Scientist: How does a minibinder grip a surface that mixes greasy side chains, charged groups and exposed backbone?

Colleague: It has to cover the nonpolar patches while giving partners to any polar groups it takes out of water. Here that surface spans helices, strands and loops in the kinase domain of Wee1-like protein kinase 2-C from Xenopus laevis. Every structure, gain, loss and neutral effect we discuss is computed rather than measured.

Scientist: The target sequence is: FLEIEKIGAGEFGSVFKCVKRLDGCFYVIKRSKKPLAGSTDEQLALREVYAHAVLGHHPHVVRYYSAWAEDDHMIIQNEYCNGGSLQDLIMENNKKGQFVPEQELKEILLQVSMGLKYIHGSGLVHMDIKPSNIFICRKQTEVGEDESDGEDDVSSASVLYKIGDLGHVTSILNPQVEEGDSRFLANEILQEDYRQLPKADIFALGLTIALAAGAAPLPCNEDGWHHIRKGNLPHIPQPLTPAFLALLKLLVHPDPATRPPAASLAKNSVLRRCV

The starting binder is: MEKKTLDFELDIEDIRPGEILDKAMDFYLKNRKFWDKIAKFHVEVKDGKFRIRRIVELKEEER

In silico complex, binder last:
Amino acid sequence: FLEIEKIGAGEFGSVFKCVKRLDGCFYVIKRSKKPLAGSTDEQLALREVYAHAVLGHHPHVVRYYSAWAEDDHMIIQNEYCNGGSLQDLIMENNKKGQFVPEQELKEILLQVSMGLKYIHGSGLVHMDIKPSNIFICRKQTEVGEDESDGEDDVSSASVLYKIGDLGHVTSILNPQVEEGDSRFLANEILQEDYRQLPKADIFALGLTIALAAGAAPLPCNEDGWHHIRKGNLPHIPQPLTPAFLALLKLLVHPDPATRPPAASLAKNSVLRRCV
Amino acid sequence: MEKKTLDFELDIEDIRPGEILDKAMDFYLKNRKFWDKIAKFHVEVKDGKFRIRRIVELKEEER
């Protein structure tokens, strides 16, 4: 591989945009922060590799190609998503004083819900849904002409939203929960109630959409944190339709049983375009 | 340096991905003492099988 640029850093380590010399294609290369050792960090990295491998290919999950060891570090080769993360989009829009429009918010929620339906249907839960783990792939059509205007299928859309960073993934039936970002944590997970883990991903998704809609940064702890977990959706500074706003409030409902499952969201009429 | 191959293979037909993940993590935990210095590993799903191959460089005192 030829490194083009460092594009990030995180819990795993450094993230690079690379070109594979044999095929000339772009890939993401993730390199662990520290040497492999029978450590907790190694367990998280291996969990990411294994989760990717067992899930296989889905349009709304970042594709895994390979993983290996190099200089006592773990290396993961993933799909390159040319639009960066949803967090990058949020930060860029904040600089411009712009909001993600409601129709695009619905598209994000719909597509990520399709990815979660696949993950949850596979017997797994993500446990770290947030804007920085939602990646954007923009189709590079030289045609830009008329074909995308058909709108017959979300999977044929010109923009794909994909779930990545599977390092916190765990099984539904035998969960080994390593808590993700506390700003997105559902209260039942703090209470170590793991009976409805898929609904924790739904809660985090609701907060993710609120942030994409323009909500202020989420509180890490204290009164602000608890206020949200009482069912109070963060303030959204743009007008949204009542139906969409009501749906977002359901996603962050304090009772996980009340939150819609991903399969229900994937077919929800509020999110689908009307004929 | 001595190299040791640690292999794991599972037929994945009729097994949910969550169960495959659990079994893969169990394999890691059972062999944890050999992970101190991993030279190479490979993980693949191919032809209905989930495979992990790990090559570990061992020093004599670490066997």

The first candidate carries P17Y, in the binder's first helix. How does it fare?

Colleague: It ranks lower than the start. The proline rests against target V54 and S122, whereas the tyrosine variant cannot be placed reliably. Proline's compact, rigid ring may suit the beginning of this helix better than a bulky aromatic.

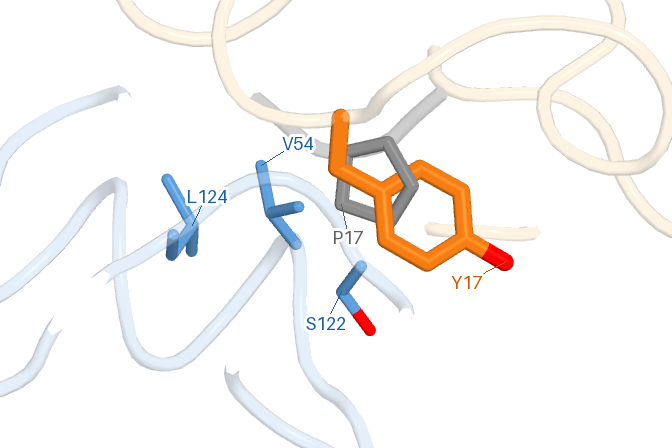
P17Y near target V54, S122 and L124, with the old side chain gray, the new one orange and target residues blue. In every panel, a dashed line is a polar contact in that particular model; some don't hold up in repeat predictions, and the text doesn't count them.

Scientist: What about V43N, in the binder's second strand?

Colleague: Predicted affinity is lower. Valine sits against target V49 and Y50 and makes a backbone hydrogen bond to Y64. No dependable pose emerges with asparagine, but burying a polar amide in that nonpolar contact would plausibly be costly.

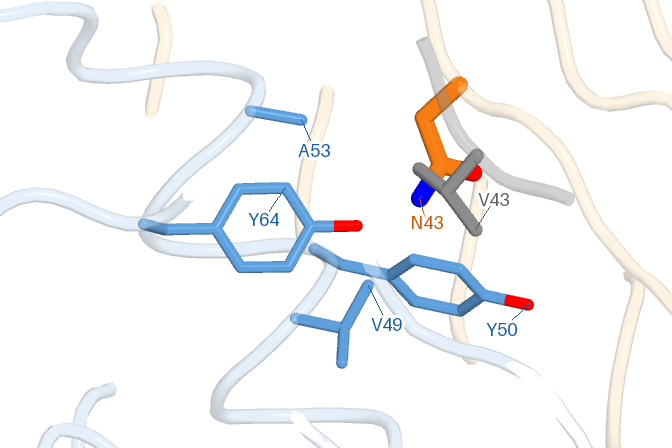
V43N beside target V49, Y50, A53 and Y64.

Scientist: And R32T in the first helix, with D36V in the second strand?

Colleague: The pair underperforms in silico, so the start remains the running best. Binder R32 hydrogen-bonds to the backbone of target G38, while D36 grazes target A37 and G38. Threonine may be too short for that bond, but the new pose is uncertain and either mutation could be responsible.

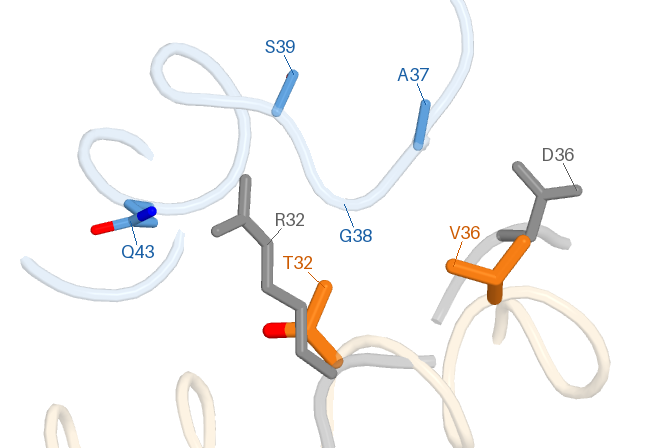
R32T and D36V, overlaid on the earlier pose, near target A37, G38 and Q43.

Scientist: What does L21F do in the first helix?

Colleague: It is predicted to improve binding and is carried forward. Leucine contacts target Y50, L124 and T170; phenylalanine keeps those and adds R47, A51 and V169. The broader ring seems to fill the space between the target's helix and loops more completely. Elsewhere, binder K37 meets target D72, while binder V45 leaves target A53.

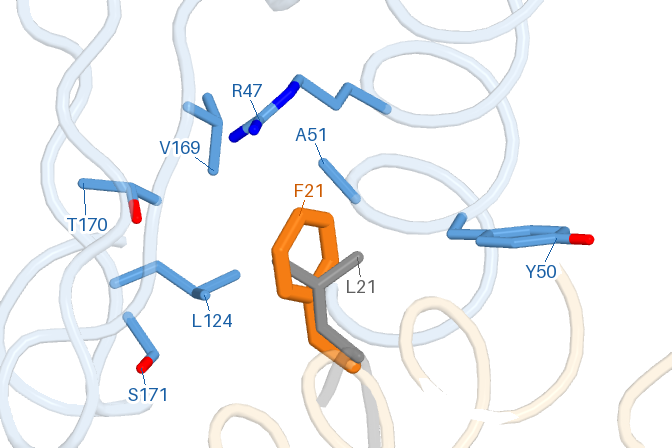
L21F among target R47, Y50, A51, L124, V169 and T170.

Scientist: On that background, how do I15L in a loop and F41Y in the second strand do?

Colleague: This candidate is expected to be a weaker binder. Position 15 has no lasting target contact either way. At 41, tyrosine keeps target L46 and M74 and gains A69, but loses V49, A67 and W68. Binder K37 also leaves target D72. Poorer seating of the ring may matter, though I15L could act through the binder's fold.

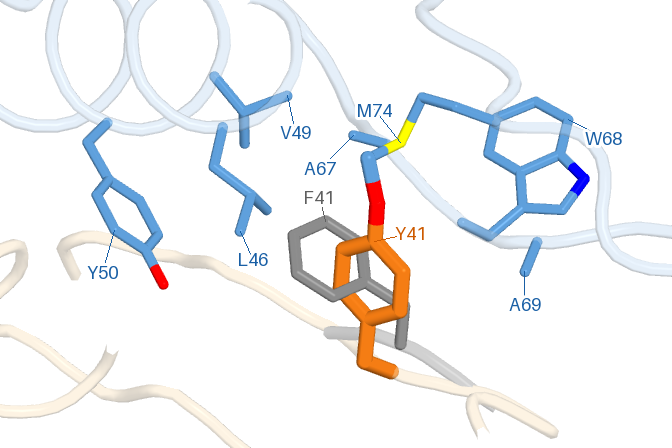
F41Y near target L46, V49, A67, W68, A69 and M74.

Scientist: Suppose the second strand takes K37R and A39L.

Colleague: That outperforms the running best in silico, and both mutations stay. Arginine lies against target D72, as lysine does, and leucine gives up alanine's faint contact with target A69. These contacts don't explain the gain.

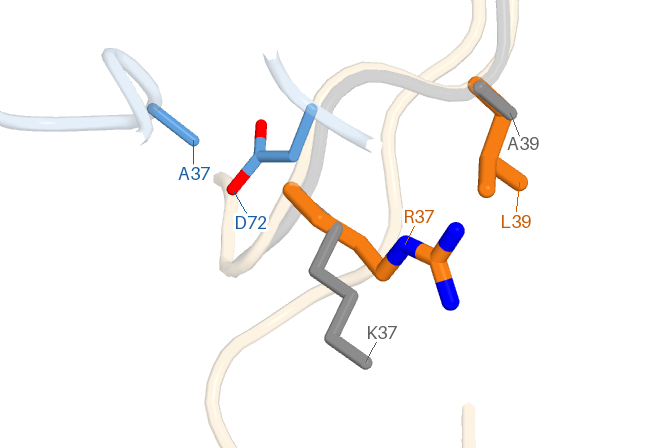
K37R and A39L with target A37 and D72.

Scientist: What happens with R32N alone?

Colleague: Predicted affinity is essentially unchanged, so arginine stays. In the running best, binder R32 only brushes target G38 and Q43, and asparagine brushes G38 and E42. The position appears peripheral in this background.

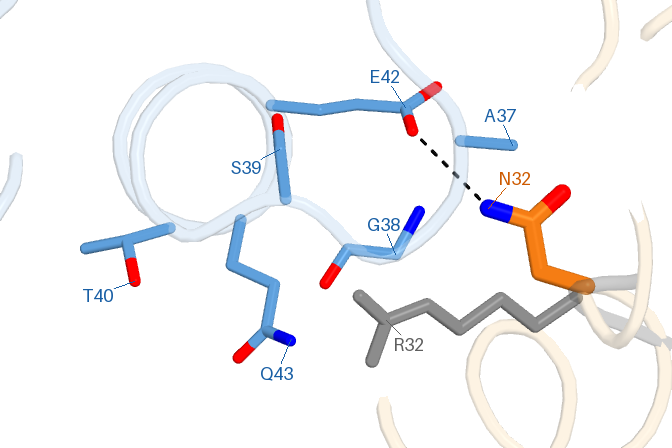
R32N near target G38, E42 and Q43.

Scientist: And F41L?

Colleague: It is predicted to impair binding. Phenylalanine spans target L46, V49, A67, W68 and M74, whereas leucine retains only M74. Binder W35 also loses target A37. Being hydrophobic is apparently not enough here: the side chain needs the reach to bridge the target's helix and strands.

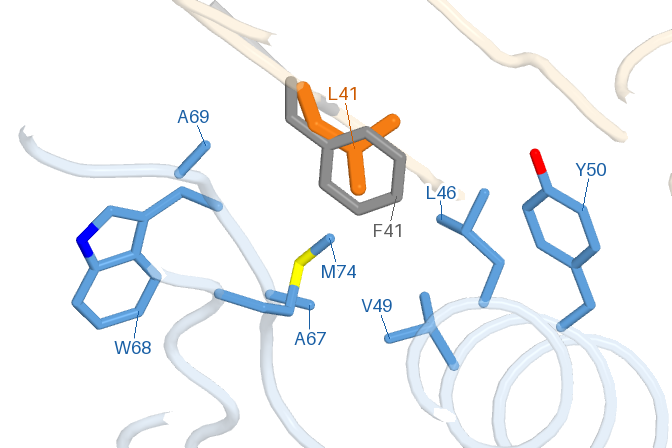
F41L among target L46, V49, A67, W68 and M74.

Scientist: The next candidate combines I20V in the first helix, F41Y, and E62Y near the C-terminus. Where does it rank?

Colleague: Higher, and it becomes the running best. Valine preserves isoleucine's contact with target V54, and neither residue at 62 engages the target steadily. Binder Y41 keeps target V49, A67, W68 and M74, trades L46 for A69, and hydrogen-bonds to the backbone of I75. Binder R37 gains a salt bridge with target D72. Meanwhile, binder I38 gains target E42 but loses A69 and a backbone bond to D72, and binder W35 leaves target A37.

Unlike in the earlier F41Y candidate, the tyrosine finds a polar partner, which could repay the cost of burying its hydroxyl. Still, neither candidate isolates that mutation.

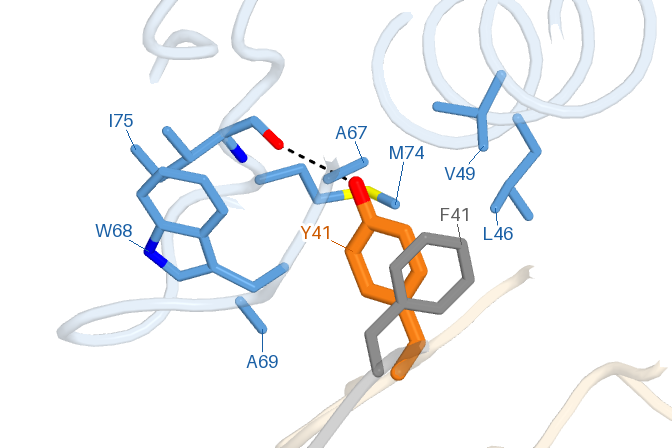
F41Y with target V49, A67, W68, A69, M74 and I75.

Scientist: How about R16H, just before the first helix, with P17F and the third-strand mutation I52Y?

Colleague: Predicted affinity is far lower. Histidine keeps arginine's hydrogen bond to the backbone of target G121, adds one to S122, and touches S122 and G123. Binder F17 still meets target V54 and S122, and binder Y52 still meets target Y50. The contacts don't account for the drop, although both candidates that replace P17 with an aromatic lose ground.

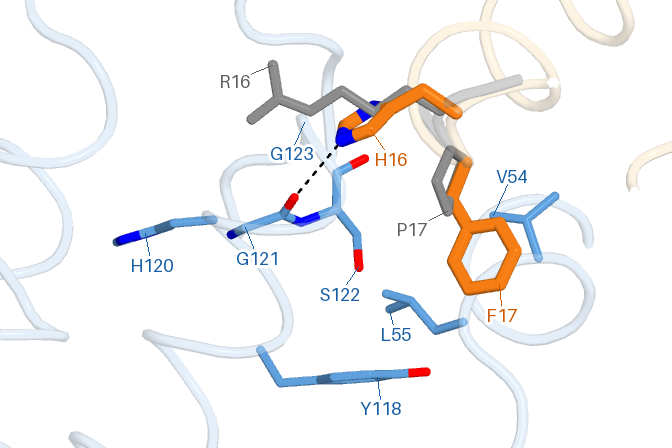
R16H and P17F near target V54, G121, S122 and G123.

Scientist: What of R16L with D36N?

Colleague: It ranks about level and isn't adopted. Leucine exchanges the hydrogen bond to target G121 for packing against S122 and G123, while asparagine, like aspartate, just skims target A37. The new packing may offset the lost bond, or neither may matter much.

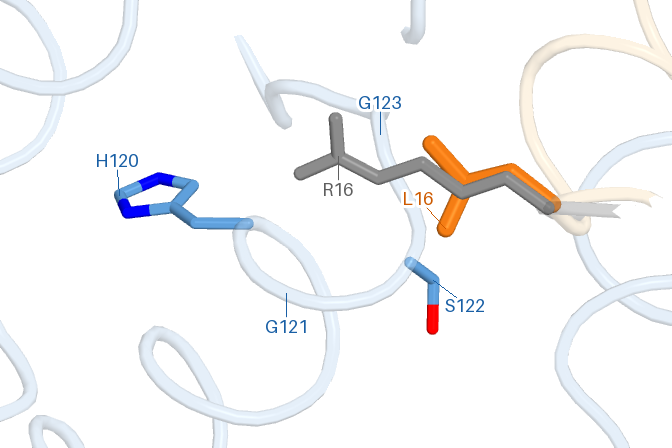
R16L beside target G121, S122 and G123.

Scientist: K40D reverses a charge on the second strand. What follows?

Colleague: The candidate is expected to be a stronger binder and takes over as the running best. Lysine hardly reaches target A69, but aspartate hydrogen-bonds to its backbone. A short acceptor plausibly suits this stretch of target strand, though the changed charge could also contribute.

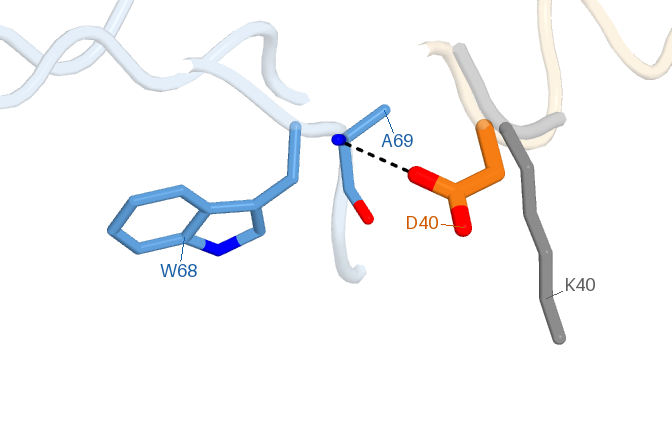
K40D next to target W68 and A69.

Scientist: And W35S, in a binder loop, together with Y41K?

Colleague: They rank far lower. Position 35 stays in glancing contact with target A37 and E42. Lysine, however, gives up tyrosine's extensive packing and its bond to target I75, merely grazing A67 and W68. Binder I38, D40 and R54 also lose their links to target E42, A69 and Y50, respectively. A flexible, charged chain in a nonpolar pocket is the likely problem, but W35S cannot be cleared.

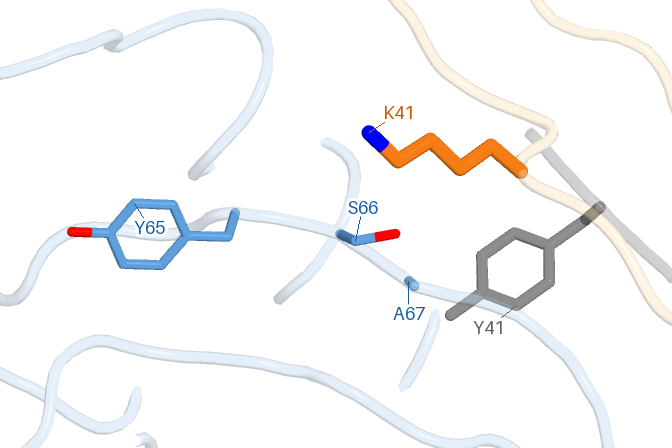
Y41K near target Y65, S66 and A67, with the old binder overlaid on the new pose.

Scientist: What about M25F in the first helix, Y41F, and E57D in the third strand?

Colleague: That combination underperforms in silico. Binder F25 keeps methionine's contacts with target R47 and Y50 and adds Q43, while position 57 has no stable contact before or after. Binder F41 retains most of the packing but loses target A69 and the I75 bond, and binder D40 loses its bond too. This fits a useful role for the hydroxyl without proving one.

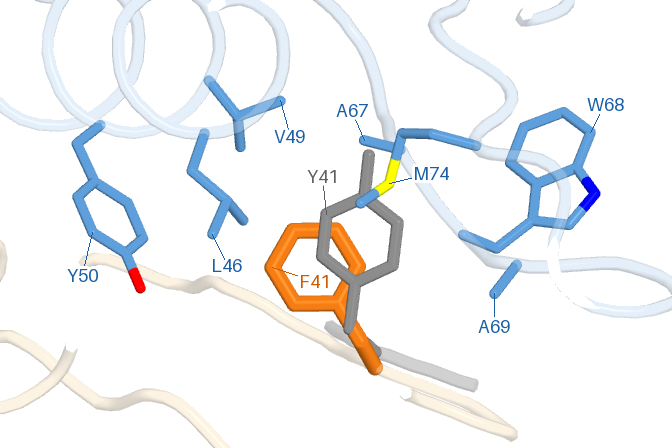
Y41F among target L46, V49, A67, W68, A69 and M74.

Scientist: How does R54F, in the third strand, compare?

Colleague: Predicted binding is about the same, and arginine is retained. A hydrogen bond to target Y50 gives way to nonpolar contact with target L46, perhaps an even trade.

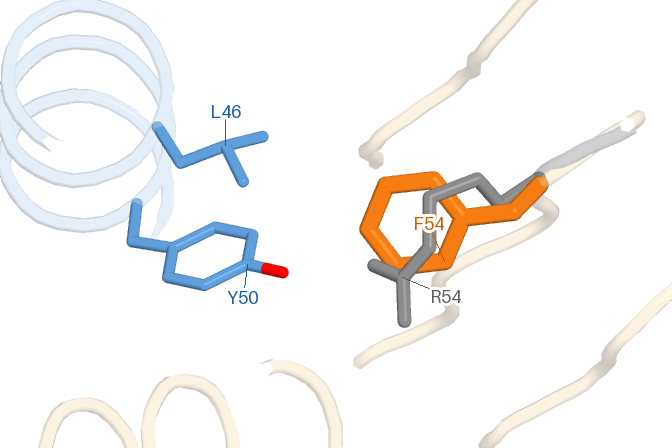
R54F with target L46 and Y50.

Scientist: And M25G, D36E and Y41V together?

Colleague: They are predicted to impair binding severely. Glycine loses target R47, scarcely meets Y50, and may loosen the binder's helix. Glutamate drops a marginal contact with target A37. Valine keeps target L46, W68 and M74 but loses V49, A67, A69 and the I75 bond. Binder R54 also loses its bond to target Y50. Shrinking two packing side chains probably leaves gaps, though their effects can't be separated.

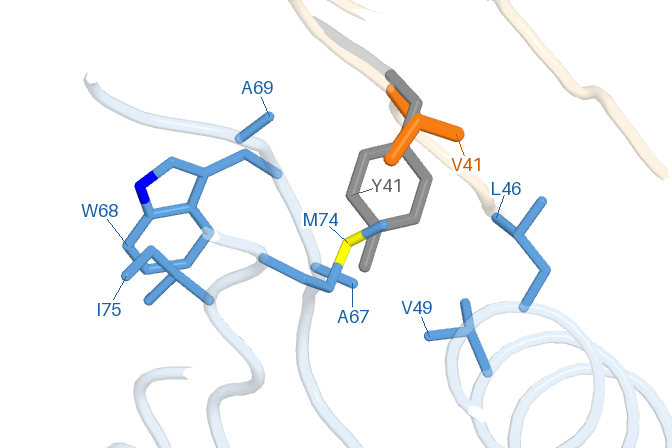
Y41V among target L46, V49, A67, W68, A69, M74 and I75.

Scientist: Which design is best overall?

Colleague: The one carrying I20V, L21F, K37R, A39L, K40D, F41Y and E62Y. It ranks far higher than the start, and its interface is predicted with confidence. Its sequence is: MEKKTLDFELDIEDIRPGEVFDKAMDFYLKNRKFWDRILDYHVEVKDGKFRIRRIVELKEEYR

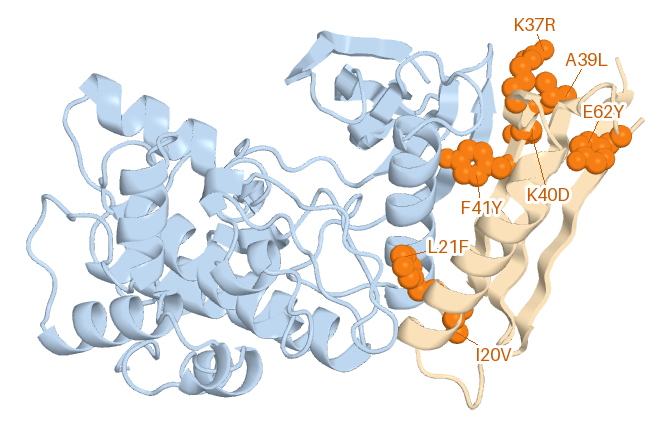
The final complex, with the target pale blue, the binder pale orange and side chains that differ from the start as orange spheres.

Scientist: So what does this target want from a binder?

Colleague: The predictions favor two aromatic anchors. Phenylalanine at binder position 21 fits among target Y50, L124 and V169. A ring at binder position 41 bridges target V49, W68 and M74, and in the best design it is a tyrosine bonded to the I75 backbone. Nonpolar binder residues, including M25, V43 and I52, cover target Y50, while compact P17 sits against target V54.

Around this core, they favor aspartate at binder position 40, bonded to the backbone of target A69. The best design also pairs binder R37 with target D72, binder Y28 with target E42, and binder D22 with target S171 and N174, though their separate contributions are unknown. Binder positions 16, 32, 36 and 54 tolerate some changes. The predictions argue against an aromatic at 17, a polar amide at 43 and losing the ring at 41, and, less certainly, against glycine at 25.